Side-chain changes in a nanobody directed at a streptococcal PqqD family protein

The target was a PqqD family protein from Streptococcus, or possibly one domain of it.

Target sequence: MLEKNPFVTEKYQDNNLFLIYNNKVHILTGIAPFIWESIRNGISREYLLAEILNNYDVKEKKAEKDLEKIIKKLLVLGVLTEK

Starting nanobody (VHH) sequence: QVQLQESGGGLVQAGGSLRLSCAASGRTISTFHVGWYRQAPGKEREFVATILTSGYTNYADSVKGRFTISRDNAKNTVYLQMNSLKPEDTAVYYCAAVSAEENFFLTEDEKDYAYWGQGTQVTVSS

In silico complex, binder last:
Amino acid sequence: MLEKNPFVTEKYQDNNLFLIYNNKVHILTGIAPFIWESIRNGISREYLLAEILNNYDVKEKKAEKDLEKIIKKLLVLGVLTEK
Amino acid sequence: QVQLQESGGGLVQAGGSLRLSCAASGRTISTFHVGWYRQAPGKEREFVATILTSGYTNYADSVKGRFTISRDNAKNTVYLQMNSLKPEDTAVYYCAAVSAEENFFLTEDEKDYAYWGQGTQVTVSS
């Protein structure tokens, strides 16, 4: 179960999403802002994948790889937690 | 898979201007986020500027208003226009790149960049 860290500051400017946490600024690019904005308490990777496929013209295998890469990075950065 | 070659460095008097070029080969630069870093003698390498594939640009505070990063995809080249140069700008300037298809995050951290040029020396005399 994925949850956003409540201490992250979000800034959306000129189609880029900035996450500020631990005195660092992270600029999310490509599909990552959409994935971040789609995360709600208790959402699964399965539902996130479905959201990607419903909103992007992309093959399922590529969407799965991109989603996993993005989720892994968000977890490493501490902006996202998983129970 | 992409090679980067900087050029345009040199000696310039304080208040002068230089334009650095970062020519890419092997792959088109249009799908890469590109940044400039610099390293002065005895100091750590520091962030200067970045340009995303989206066209978004960001600058270190020390160069804001004086430096402009730009991209020319037809020439497969990224530029750094440096105006109002100061002796403190003296450094080796490096071009760096990371594929936007393989990296969905960009920070000012140099470790986010996978490909690096050899550097070009900029010396600003007082």

The site on the target comprised strands bearing Asn16, Phe18 and Lys24 to Leu28, loop residues including Asp14 and Thr29, and helical surface including Ile70, Lys73, Leu74 and Leu77. Numbering is sequential along each chain and follows no antibody scheme. All complexes were modeled, and all binding outcomes were predicted from them rather than measured. Each trial mutated the best design so far, called the reference, and was compared with it.

1. F105V shortened a CDR3 side chain that lay against target Leu28, Ile70, Lys73, Leu74 and Leu77. The mutation greatly boosted predicted binding and was carried forward. Valine still reached target Leu28, Lys73 and Leu74, while binder Leu52 and Thr107 gained contact with target Ile27 and Leu77, respectively. A smaller hydrophobic group probably let the binder settle more comfortably.

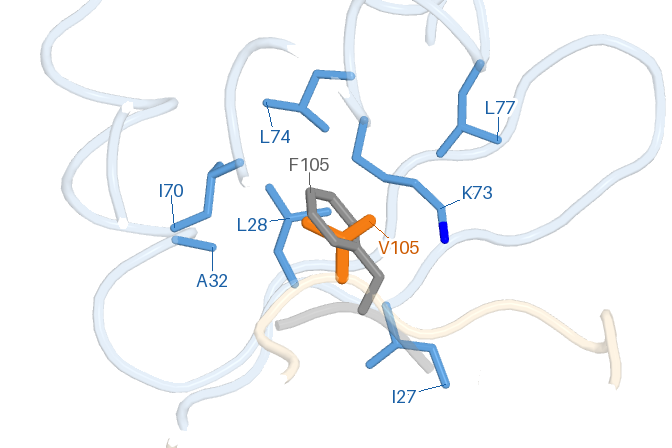
F105V beside target Leu28, Ile70, Lys73 and Leu74, with the old side chain gray, the new one orange and target residues blue. Dashes in these pictures mark polar contacts in a single prediction; only those that persist from model to model count as bonds in the text.

2. V105T placed a hydroxyl where valine met target Leu28, Lys73 and Leu74. In this variant, the binder's predicted hold was far weaker. Threonine kept the first two contacts but lost Leu74. Since threonine and valine are similar in shape, the likely cost was burying a polar group in a hydrophobic patch.

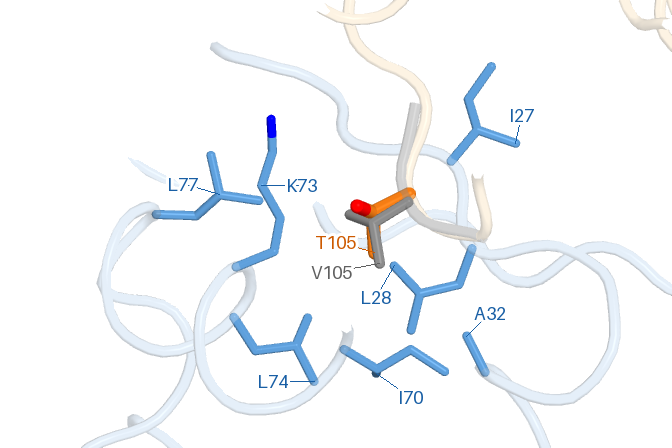
V105T beside target Leu28, Lys73 and Leu74.

3. F104P+T107S altered two CDR3 residues. Phe104 had shared a backbone hydrogen bond with target Thr29 and rested against Gly30, Ile31, Asp66 and Ile70; Thr107 had touched target Leu77. The variant was predicted to be a much worse binder than the reference. Proline kept the backbone bond but packed only against Ile70, and serine merely grazed the target. Lost packing was a plausible cause, though neither mutation was tested alone.

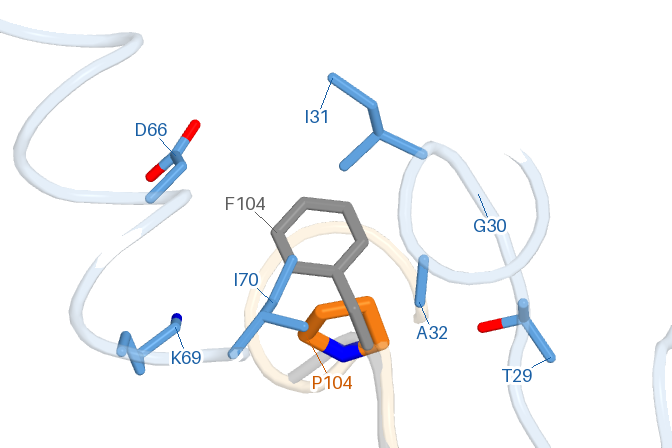
F104P beside target Thr29, Gly30, Ile31, Asp66 and Ile70.

4. V105A removed the branches of the valine that contacted target Leu28, Lys73 and Leu74. Computed affinity was far below that of the reference. The variant could not be placed reliably on the target. A lone methyl group was presumably too small to fill the patch.

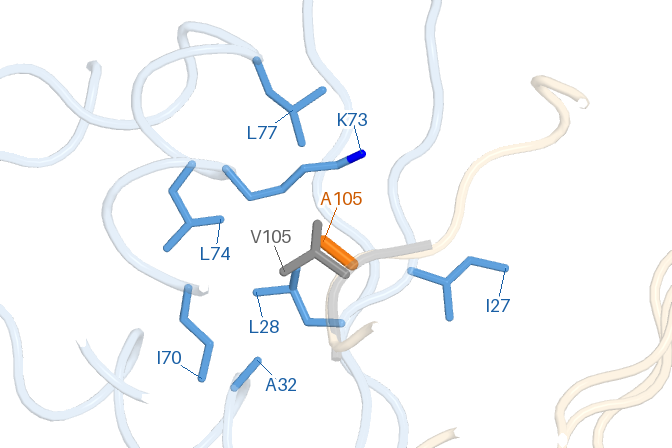
V105A with target Leu28, Lys73 and Leu74.

5. Y56S removed a CDR2 ring that leaned on target Phe18 and Ile27. Its effect was to boost predicted binding, and the variant became the reference. Serine hydrogen-bonded to target Asp14, and the backbone of binder Val105 gained a bond to target Lys73. This partly polar edge of the site apparently suited a short hydroxyl side chain better than a bulky ring.

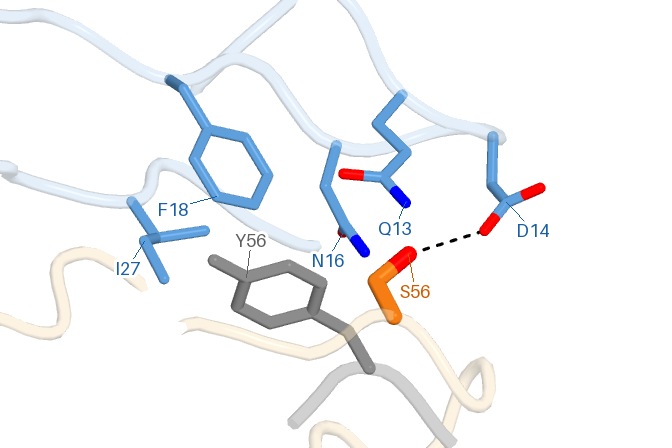
Y56S beside target Asp14, Phe18 and Ile27.

6. L106R introduced a positive charge at a CDR3 residue whose backbone paired with that of target Ile27. The binder's modeled hold became much weaker. No dependable binding arrangement emerged. Arginine can make the same backbone bond, so its length or charge may have been unwelcome beside the hydrophobic Ile27.

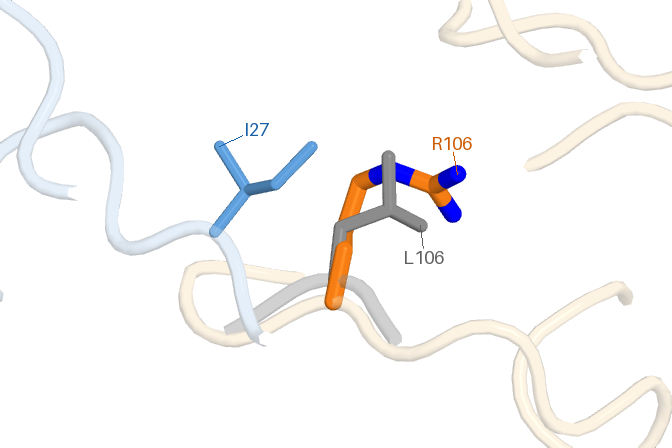
L106R with target Ile27.

7. D112Y replaced the CDR3 aspartate that formed a salt bridge with target Lys73. The variant was a far worse predicted binder. Tyrosine lay against the lysine, and new hydrogen bonds appeared elsewhere, to target Asn16 and Thr29. These gains seemingly could not replace the charge pair.

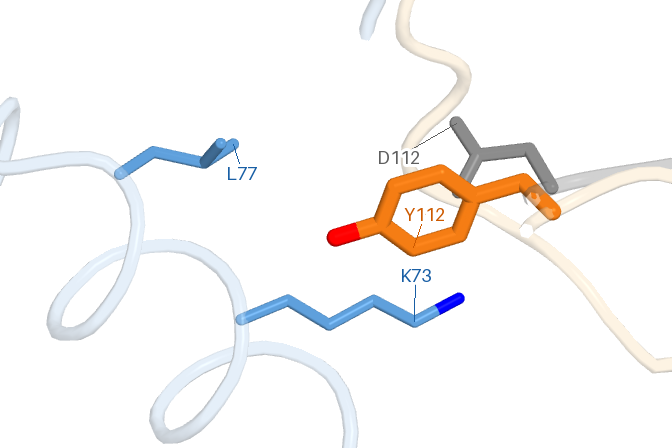
D112Y beside target Lys73 and Leu77.

8. L52I+Y113F changed Leu52 in CDR2, which touched target Asn16 and Ile27, and Tyr113 in CDR3, which had no lasting target contact. Predicted affinity was about the same, and the reference was retained. Isoleucine kept both contacts and phenylalanine remained unengaged, as might be expected of conservative mutations.

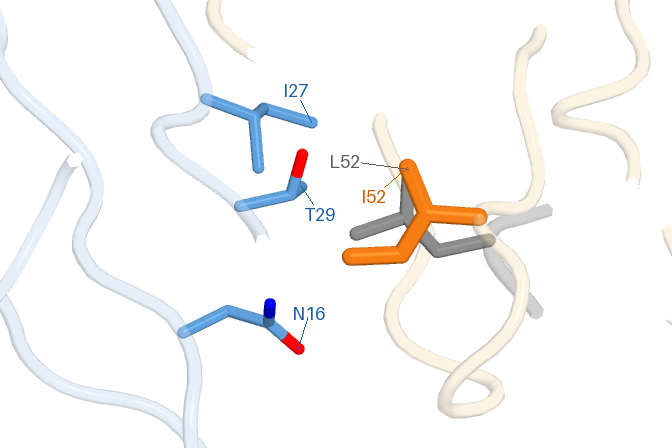
L52I beside target Asn16, Ile27 and Thr29.

9. F104I+D112G replaced both the ring lying against target Gly30, Ile31, Asp66 and Ile70 and the aspartate paired with target Lys73. Together they sharply reduced predicted binding. The modeled complex was too uncertain to interpret. Removing the salt bridge probably contributed, given trial 7, but the share due to F104I was unknown.

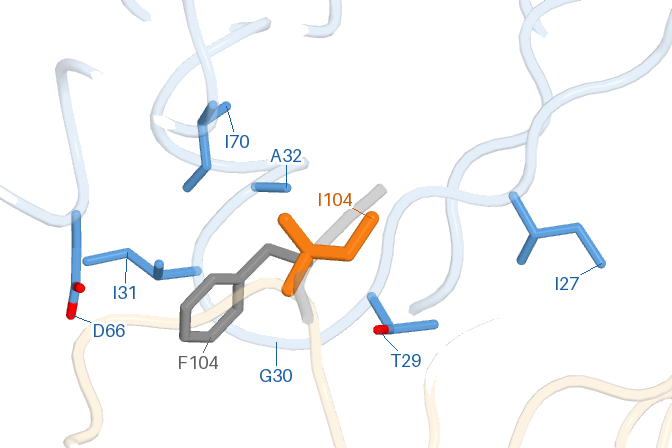
F104I with target Gly30, Ile31, Asp66 and Ile70.

10. T50Q+N103I altered Thr50 in CDR2, which brushed target Ile27, and Asn103 in CDR3, whose backbone bonded to target Thr29. The binder's predicted hold was stronger, and both mutations entered the reference. The new residues made the same contacts as the old, while binder Phe104 lost touch with target Ile31. These contacts did not explain the gain.

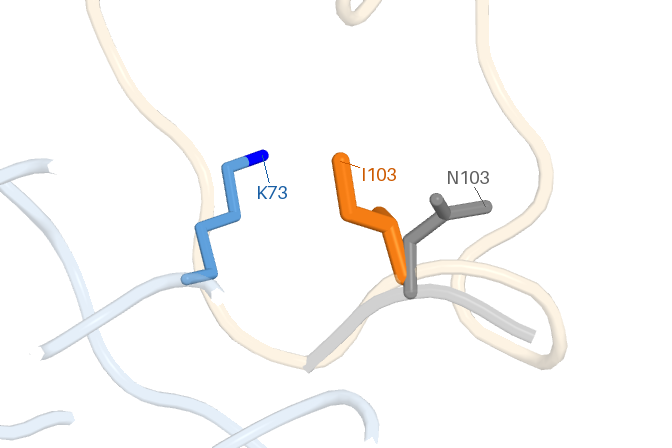
N103I with target Lys73.

11. Q50I+S56Y changed the glutamine that grazed target Ile27 and restored tyrosine at position 56. In the current reference, Ser56 hydrogen-bonded to target Asp14 and the Gln13 backbone, and touched Gln13 and Phe18. The variant was computed to be a much worse binder. Tyrosine retained only Phe18, Ile50 had no stable contact, and binder Leu52, Ser54 and Asn58 each lost an interaction. The ring may have displaced CDR2, consistent with trial 5, although Q50I could also have contributed.

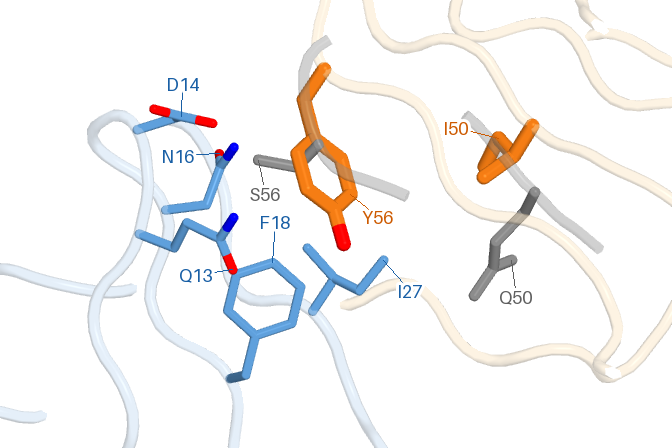
Q50I+S56Y beside target Gln13, Asp14, Phe18 and Ile27.

12. I103A trimmed a residue bonded through its backbone to target Thr29. Predicted affinity was lower than that of the reference. That bond survived, but the one between binder Val105 and target Lys73 disappeared. Isoleucine may have helped shape CDR3, an indirect role that would also fit trial 10.

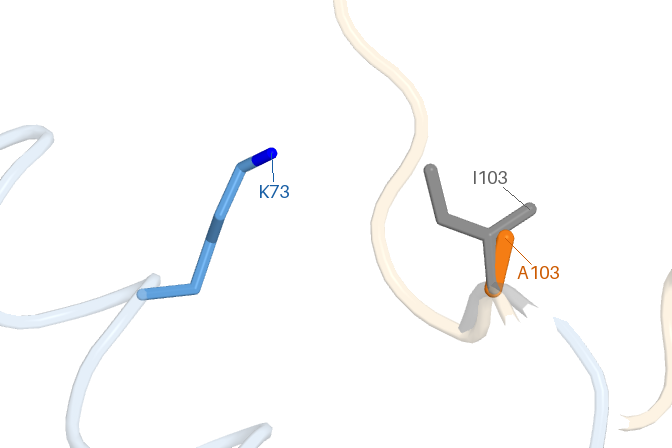
I103A with target Lys73.

13. L52N+T57I exchanged the leucine against target Asn16 and Ile27 and a CDR2 threonine that skimmed target Gln13 and Phe18. The pair reduced predicted binding. Asn52 bonded to target Asn16 and touched Thr29 instead of Ile27, while Ile57 made only glancing contacts. Binder Ser56 lost its hydrogen bonds, as did the Ile103 backbone. The new polar contact apparently did not repay these losses, which could not be assigned to either mutation.

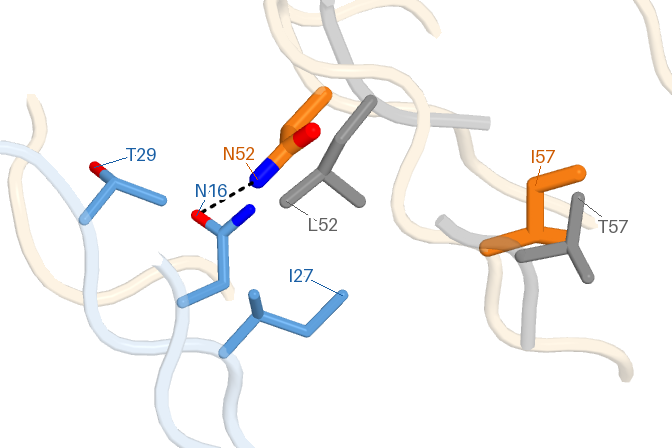
L52N+T57I beside target Asn16, Ile27 and Thr29.

14. L52I+L106N changed one leucine resting on target Asn16 and Ile27 and another paired with the Ile27 backbone. The binder's computed hold was far weaker. No trustworthy complex was obtained. Because L52I had been tolerated in trial 8, L106N was the likelier cause, suggesting, with trial 6, that position 106 needed a nonpolar side chain.

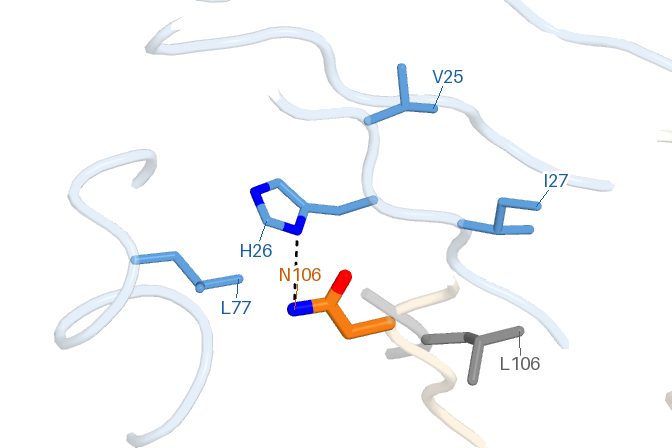
L106N with target Val25, His26, Ile27 and Leu77.

15. I103Y+V105E enlarged the residue whose backbone bonded to target Thr29 and put an acid where valine met target Leu28, Lys73 and Leu74. The variant was predicted to be a far poorer binder. Its position on the target was unresolved. Despite the nearby lysine, a charge among leucines was probably costly, though the tyrosine might also have interfered.

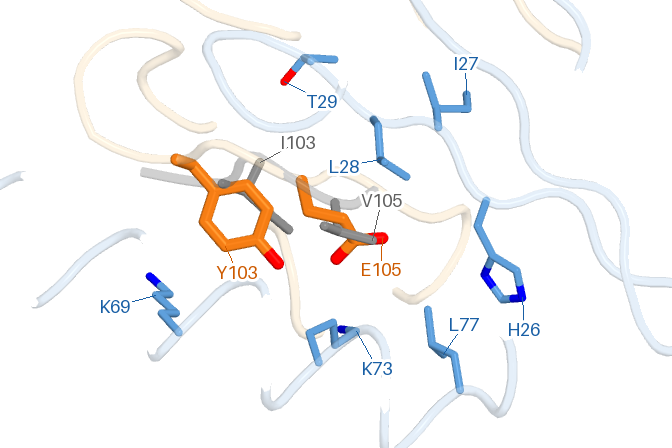
I103Y+V105E with target Leu28, Thr29 and Lys73.

16. V105Y+D112Y replaced the valine against target Leu28, Lys73 and Leu74 and the aspartate paired with Lys73. Modeled affinity was much lower than that of the reference. Tyr105 bonded to target His26 and touched Lys73 and Leu77, but missed Leu28 and Leu74; Tyr112 scarcely reached Lys73. D112Y had already fared badly alone, so any added penalty from the ring at 105 was uncertain.

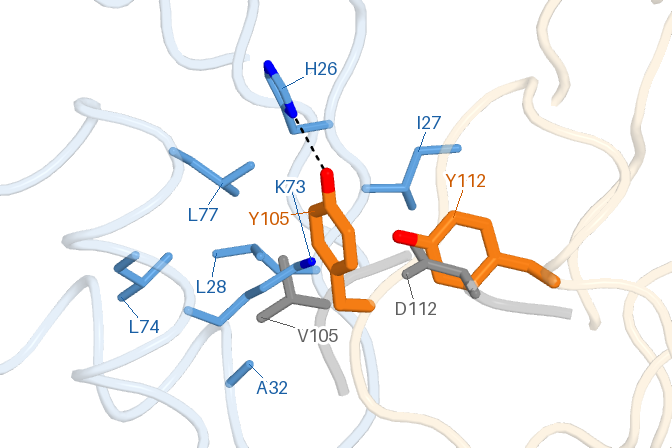
V105Y+D112Y beside target His26, Leu28, Lys73, Leu74 and Leu77.

The best design overall was the reference established in trial 10, carrying T50Q+Y56S+N103I+F105V. It was predicted to bind far better than the starting nanobody, and its interface was modeled with confidence.

Final sequence: QVQLQESGGGLVQAGGSLRLSCAASGRTISTFHVGWYRQAPGKEREFVAQILTSGSTNYADSVKGRFTISRDNAKNTVYLQMNSLKPEDTAVYYCAAVSAEEIFVLTEDEKDYAYWGQGTQVTVSS

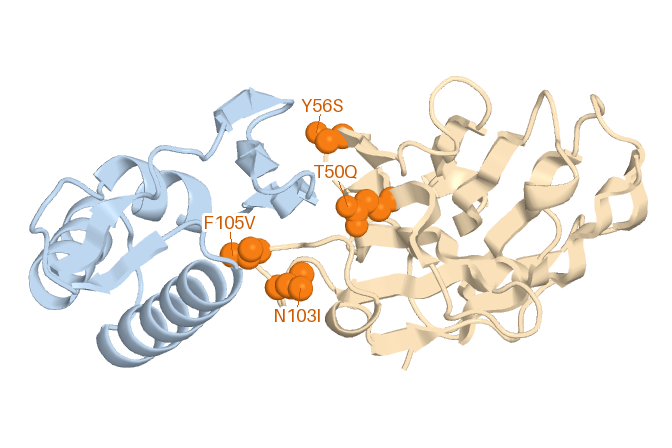
The final complex, with the target pale blue, the binder pale orange and side chains that differ from the start shown as orange spheres.

For this target, the predictions favored a CDR3 anchored by backbone hydrogen bonds from positions 103 and 104 to target Thr29 and from 106 to target Ile27. The preferred side chains were isoleucine at 103, phenylalanine at 104 against target Asp66 and Ile70, a compact hydrophobic valine at 105 against target Leu28 and Leu74, and leucine at 106. Thr107 covered target His26 and Leu77, and Asp112 supplied a negative charge opposite target Lys73. In CDR2, the predictions favored leucine or isoleucine at 52 against target Ile27, and a small polar serine at 56 beside target Gln13 and Asp14.

They disfavored bulky, very small or polar residues at 105, tyrosine at 56, alanine at 103, charged or polar residues at 106, and loss of the acid at 112. Replacing Phe104 also appeared risky, although it was tried only alongside other mutations.